The target is primo-2, a low molecular weight phosphotyrosine protein phosphatase from Drosophila melanogaster. Its sequence is: MGKRSQKSSVLMVCVGNLCRSPIAEAVMRDLVARAGLQGEWHVESAGIEDWHSGHQPDERALNVLARHNIEYNGKARVLAPEDFLEFDYIFAMDLSNLAALRRMAPKGTTAKLLILGNFGLKPDERIIEDPYYDIGEASFEEIYRQCSIACRNFLKQARLKQIM

The site of interest is made mostly of loops and mixes aromatic with charged side chains. The binder is a 120-residue nanobody, which starts as: EVQLVESGGGLVQPGGSLTLSCAASGSTFSIYALAWYRQAPGKKRELVAGITSGGRTRYMDSVKGRFTISRDNAKNSVYLQMNSLRAEDTAVYYCAAHTWSEPYGRLDYWGQGTLVTVSS

Backbone model:
Amino acid sequence: MGKRSQKSSVLMVCVGNLCRSPIAEAVMRDLVARAGLQGEWHVESAGIEDWHSGHQPDERALNVLARHNIEYNGKARVLAPEDFLEFDYIFAMDLSNLAALRRMAPKGTTAKLLILGNFGLKPDERIIEDPYYDIGEASFEEIYRQCSIACRNFLKQARLKQIM
Amino acid sequence: EVQLVESGGGLVQPGGSLTLSCAASGSTFSIYALAWYRQAPGKKRELVAGITSGGRTRYMDSVKGRFTISRDNAKNSVYLQMNSLRAEDTAVYYCAAHTWSEPYGRLDYWGQGTLVTVSS
């Protein structure tokens, strides 16, 4: 699929597209909608590994989003080479994700490959940690908080044309 | 459904080694992500090491280089080799299996635990 005409496009990426990137996607999409910008922004998420393609997100991620009145109906998908040409921004959750994105990016990549947490989070909070093996929902709530801050700050900076 | 049984816990001196084993019944292990967790007195249960169905491993920082997780799908078993043990490794160790099921999402199965005591 080619780049969407006149829309800015964001792809949220983690390893499996079950825990972190669905939360980031849902939060960004909600912020865009609340600002009346859904005609200007396109948001998706994807995973580096394809082990969970077609699955709904971790129930803990869905529960956290529901508690914050955000509905999410997406399914996991694997990152494709076309994404690097079709999205303006591809966000990694942690440094391992970013390294993988850089290795996977084809020649001619036009997307900006960024760490989501670099937008507005304090230095010791900028890595959005993988919660897969954690017990309970506390780490998912923390991820929601991190994503909320980061997506809001990114959107503000992008609208002021301050993204490097 | 899978049932998990841990073994290999015991008393060991600091600097010593133990191998924990976890055997499964009722289901084939090959589709599961497997993990060892531990719970020390007064603390929350925490991940020690995980291994995906494809063999990718993950370790908590304090055990990296000392502990090794491995799996043997033919024997429906997961192992934790613990070397250079320290007093702070004292805990009940739990084997866990994680898989995905619609509509439930992630499903978790737990063993009953095996005690590891590191004491001089």

Every structure and binding outcome here comes from computation, not experiment. Numbering runs sequentially along each chain rather than following an antibody scheme. Swaps are always in the binder, and each mutant is built on and compared with the working design, the best so far.

The first mutant is Ala35→Met + Gly54→Tyr + Trp100→Tyr + Glu102→Thr, spanning all three binding loops (CDRs). The starting nanobody has no reliable placement on the target, so the old residues have no assignable contacts. This variant is predicted to lose affinity. It also lacks a reliable placement, leaving the loss unexplained.

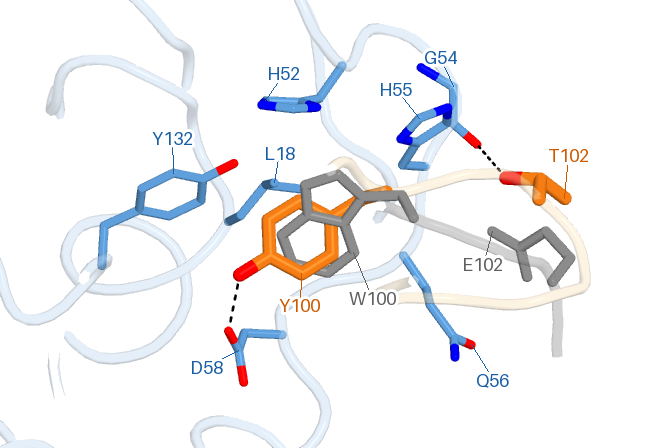
Trp100→Tyr and Glu102→Thr, with old side chains gray, new ones orange, and target residues including His55, Gln56 and Tyr132 blue. The close-ups each come from a single predicted structure, whose polar contacts are dashed; the text follows the consensus of the predictions, so the two can differ.

Ile31→Arg + Arg58→Val adds a positive charge to CDR1 and removes one from CDR2, again with no known contacts. The sequence containing these swaps is expected to bind about as tightly as before. Its position remains uncertain, and it is set aside.

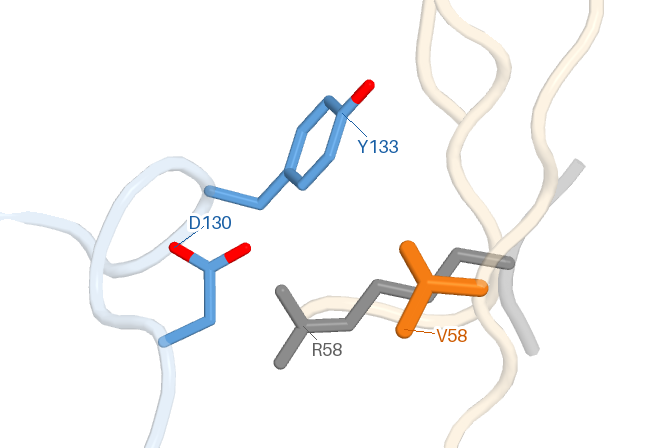
Arg58→Val with target Asp130 and Tyr133.

Ile31→Ser + Tyr32→Asn + Ala33→Tyr rewrites a stretch of CDR1. When these swaps enter the working design, predicted binding weakens. No dependable structure shows why.

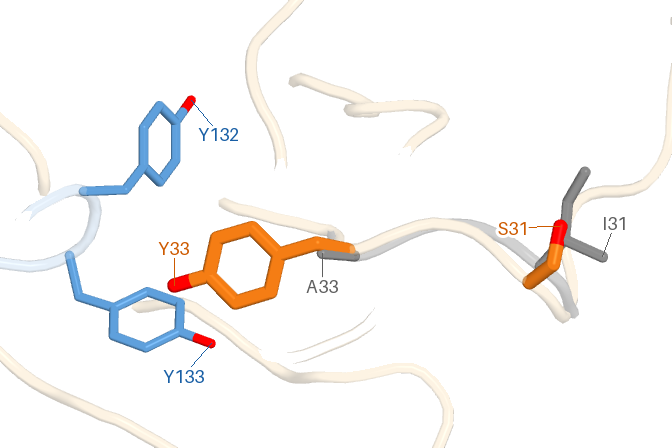
Ala33→Tyr and Ile31→Ser with target Tyr132 and Tyr133, the old binder overlaid on the new pose.

Arg58→Val + His98→Tyr + Leu107→Thr pairs the earlier valine with two CDR3 swaps. This variant is predicted to roughly keep the starting affinity. It finds no convincing placement either, and the original remains the working design.

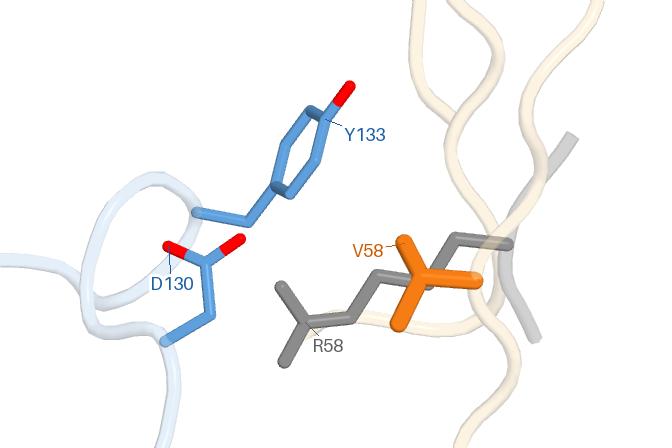
Arg58→Val in this mutant, beside target Asp130 and Tyr133.

Phe29→Ser + Ser53→Tyr + Tyr104→Ser + Leu107→Thr puts small polar residues in CDR1 and CDR3 and an aromatic ring in CDR2. This sequence is computed to bind far more tightly and becomes the working design. A defined complex now appears: binder Tyr53 rests against target Trp51, Ser29 grazes the same ring, and Ser104 and Thr107 make no lasting contact. Tryptophan's broad face suits an aromatic partner, which may explain the gain. Removing bulk elsewhere could also let the loops settle, so no single swap earns the credit.

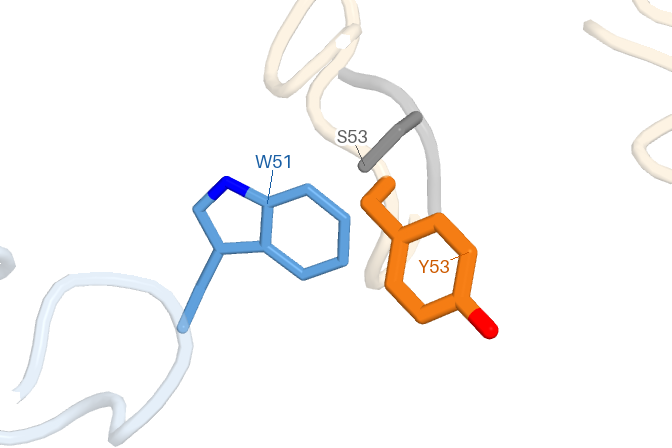
Ser53→Tyr with target Trp51.

In Ser29→Phe + Ala33→Ser, the old serine grazes target Trp51 and the alanine sits against target Tyr133. With this pair introduced, modelled binding is essentially unchanged, and neither swap is kept. Phe29 has no stable contact, while Ser33 lies against target Tyr132 and Tyr133 and hydrogen-bonds to Tyr132. Binder Trp100, however, loses its packing against target Gln56. That loss, or the cost of stripping water from a hydroxyl, may cancel the new bond.

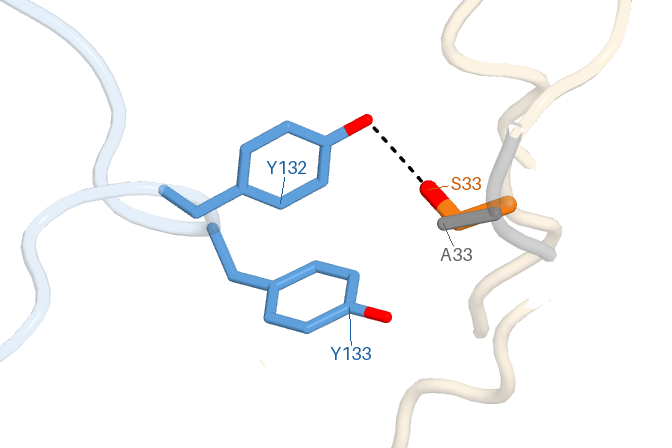
Ala33→Ser with target Tyr132 and Tyr133.

Ser30→Arg + Met60→Ala replaces a CDR1 serine that brushes target Trp51 and a framework methionine with no lasting target contact. The variant is predicted to gain affinity and is carried forward. Arg30 still only brushes Trp51 and Ala60 gains no partner, so the contacts do not explain the improvement.

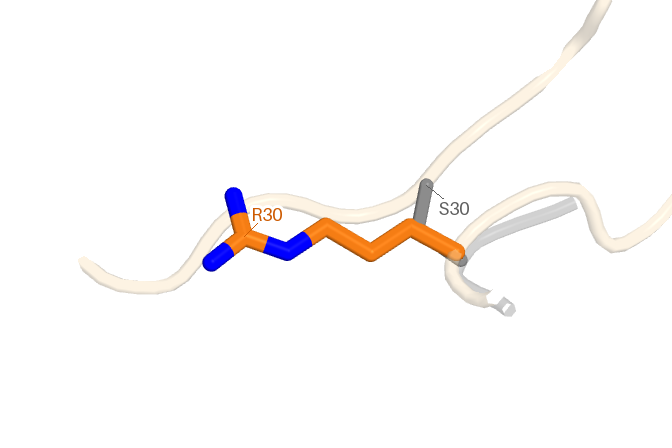
Ser30→Arg, with no target residue near enough to draw.

Next comes Ser29→Val + Thr52→Ser + Arg58→Lys. Ser29 and Thr52 lightly touch target Trp51 and Tyr133, respectively. Arg58 lies against target Asp130 and Tyr133, forming a salt bridge with the aspartate and a hydrogen bond to its backbone. The resulting sequence is expected to bind more loosely and is dropped. Val29 loses its light contact, whereas Ser52 keeps its own. Lys58 retains the backbone bond and Tyr133 contact but gives up the salt bridge and Asp130 packing. Lysine's shorter reach may contribute to the decline, which comes despite new packing of binder Arg56 against target Val15.

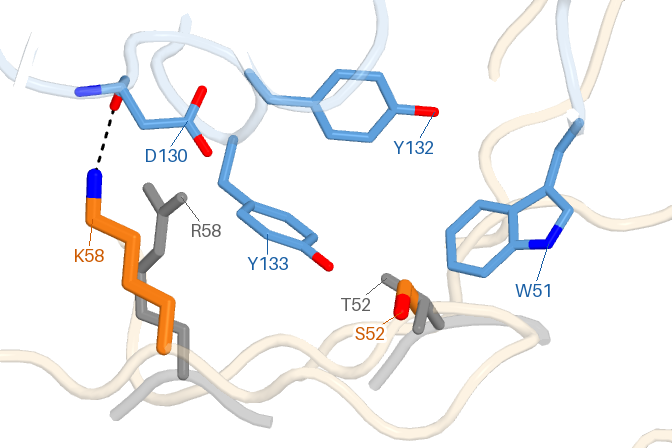
Arg58→Lys and Thr52→Ser with target Trp51, Asp130, Tyr132 and Tyr133.

Tyr32→Val + Arg58→Glu + Trp100→His + Arg106→Met alters that arginine again. In CDR1, Tyr32 hydrogen-bonds to target Glu49 and nestles against Trp51, His52 and Tyr132. In CDR3, Trp100 meets target Trp51, His55 and Gln56. Arg106 forms a salt bridge with target Asp58, near the like-charged Arg60, and both leans on target Tyr132 and bonds to its backbone. When these swaps are introduced, predicted binding is greatly weakened, and no reliable placement survives. Smaller side chains probably leave gaps, and Glu58 would face the negative target Asp130, but these effects cannot be separated.

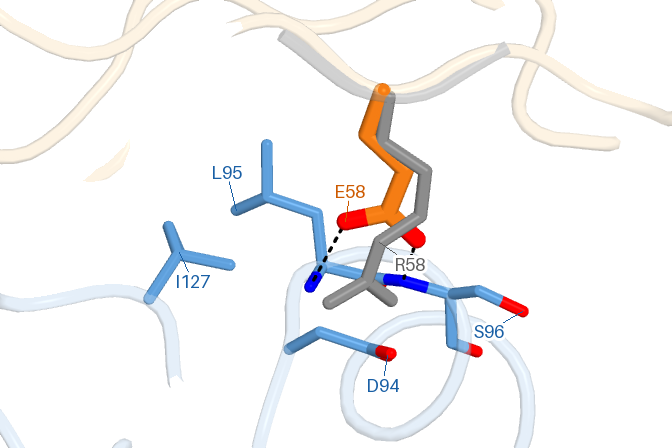
Arg58→Glu with target Asp94, Leu95, Ser96 and Ile127, the old binder overlaid on the new pose.

Arg30→Met + Tyr32→Val + Gly50→Val + Trp100→Tyr + Arg106→Asn revisits three of those positions, along with Arg30 and Gly50, which skim target Trp51 and Tyr133, respectively. This variant is predicted to lose a great deal of affinity, and its placement is again uncertain. Both discarded mutants replace Tyr32, Trp100 and Arg106, suggesting that at least one of these anchors the complex.

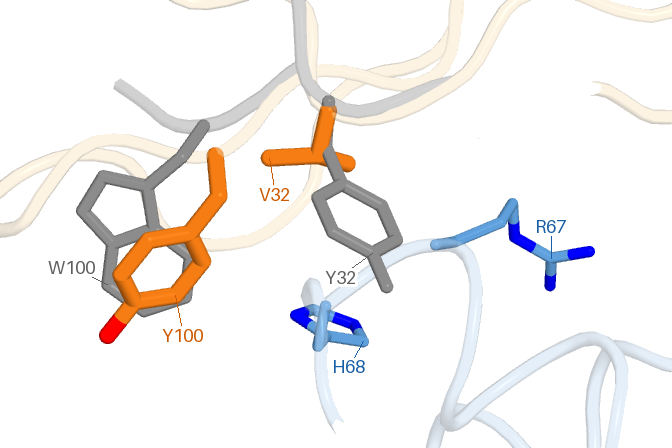
Tyr32→Val and Trp100→Tyr with target Arg67 and His68, the old binder overlaid on the new pose.

In Ser29→Val + Gly54→Ala + Arg58→Lys + Ala60→Met + Ser104→His, the old Arg58 holds target Asp130 and Tyr133. Ser29 grazes target Trp51, Ser104 grazes target Gln56, and the other two have no lasting contact. This sequence is computed to bind slightly more tightly and becomes the working design. Lys58 again lacks the salt bridge, His104 brushes target Gln56 and Glu59, and Val29, Ala54 and Met60 have no steady partners.

Elsewhere, binder Arg30 now packs against target Trp51, and binder Arg106 against target Asp58. Binder Tyr37 and Trp100 lose packing against target Tyr133 and Gln56, respectively. The small gain may be the balance of these shifts. Val29 and Lys58 also appeared in a rejected mutant, so the accompanying swaps evidently matter.

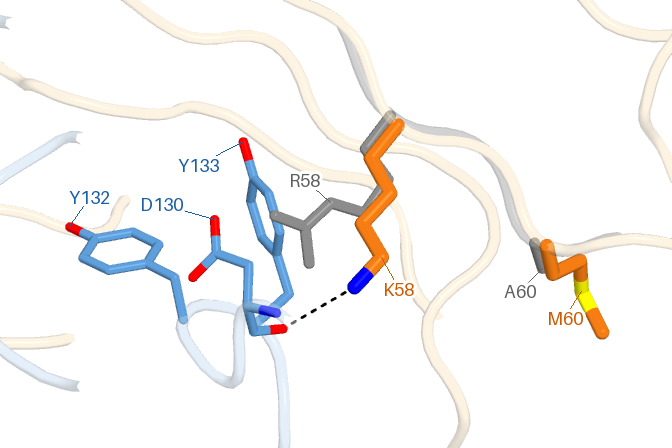
Arg58→Lys and Ala60→Met with target Asp130, Tyr132 and Tyr133.

His98→Ile + His104→Thr replaces two CDR3 histidines, the first lying against target Tyr132 and Tyr133, the second brushing Gln56 and Glu59. With these in the working design, modelled binding weakens, so they are dropped. Ile98 still meets both tyrosines, and Thr104 brushes only Gln56. Binder Tyr37, Tyr53 and Trp100 gain packing against target Tyr133, Trp51 and Leu18, respectively, but Arg106 stops packing against target Asp58 and Tyr132. The fit of that arginine may matter more than the added contacts.

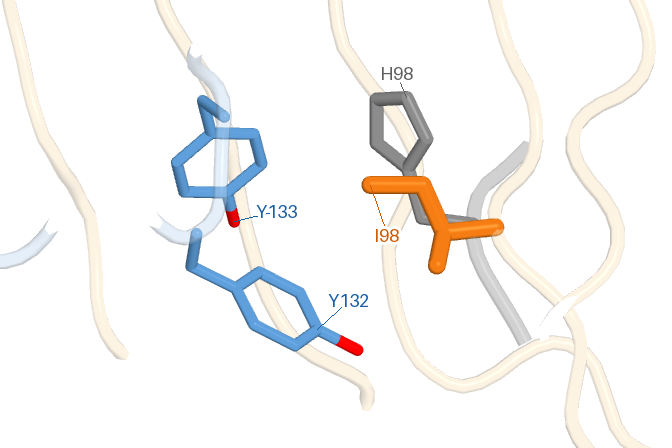
His98→Ile with target Tyr132 and Tyr133.

Val29→Phe + His104→Ser changes a valine with no steady partner and the same lightly engaged His104. The variant is predicted to keep about the same affinity and is not adopted. Phe29 finds no partner, Ser104 preserves the light touches, and binder Tyr53 regains packing against target Trp51. Both swapped positions seem peripheral here.

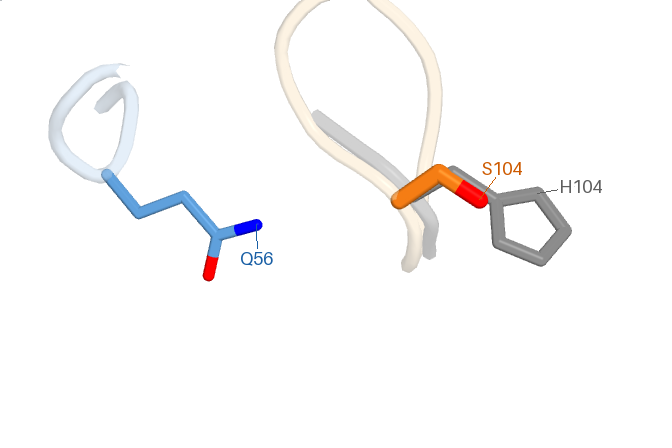
His104→Ser with target Gln56.

Val29→Phe + Ala54→Ser changes two residues without lasting target contacts. The sequence containing them is expected to bind slightly more loosely. Phe29 stays disengaged, Ser54 skims target Glu49, and binder Tyr53 again meets target Trp51. These contacts offer no clear reason for the dip.

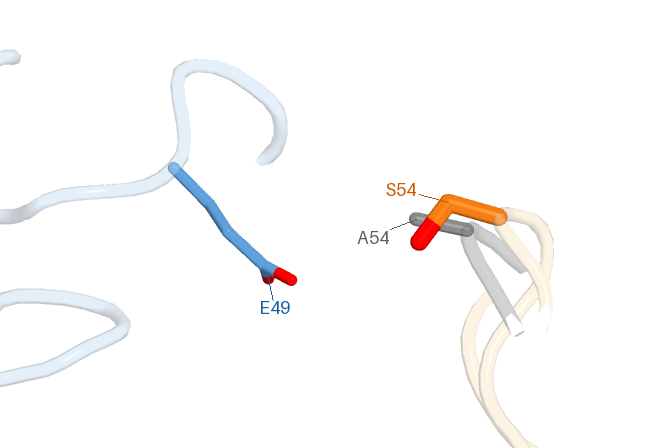
Ala54→Ser with target Glu49.

The best design overall therefore carries Phe29→Val + Ser30→Arg + Ser53→Tyr + Gly54→Ala + Arg58→Lys + Tyr104→His + Leu107→Thr. It has a confidently modelled interface and is predicted to bind far better than the start. Its sequence is: EVQLVESGGGLVQPGGSLTLSCAASGSTVRIYALAWYRQAPGKKRELVAGITYAGRTKYMDSVKGRFTISRDNAKNSVYLQMNSLRAEDTAVYYCAAHTWSEPHGRTDYWGQGTLVTVSS

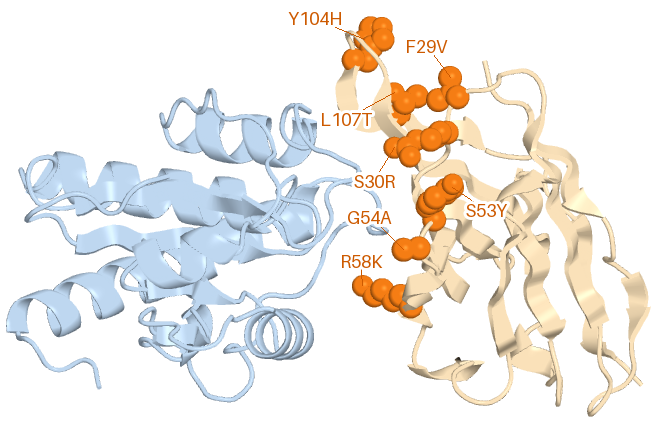
The final complex, with the target pale blue, the binder pale orange and side chains that differ from the start as orange spheres.

The predictions favor a binder that covers the target's Trp51, Tyr132 and Tyr133 while pairing with nearby acids. That means aromatic Tyr32, His98 and Trp100, positive Arg56 and Arg106 facing target Glu49 and Asp58, and long Arg30 against target Trp51. Binder position 58 accepts lysine or arginine for bonding to the target's Asp130 backbone. Small Ala33 and Ala35 join framework Leu47 around target Tyr133, while framework Tyr37, Arg45 and Trp110 cover target Ile135.

The predictions also favor the combination of binder Tyr53 with smaller residues at 104 and 107, although Tyr53's own contact comes and goes. They argue against replacing Tyr32, Trp100 and Arg106 together and, less certainly, against an acid at 58 or swaps that loosen the packing of Arg106.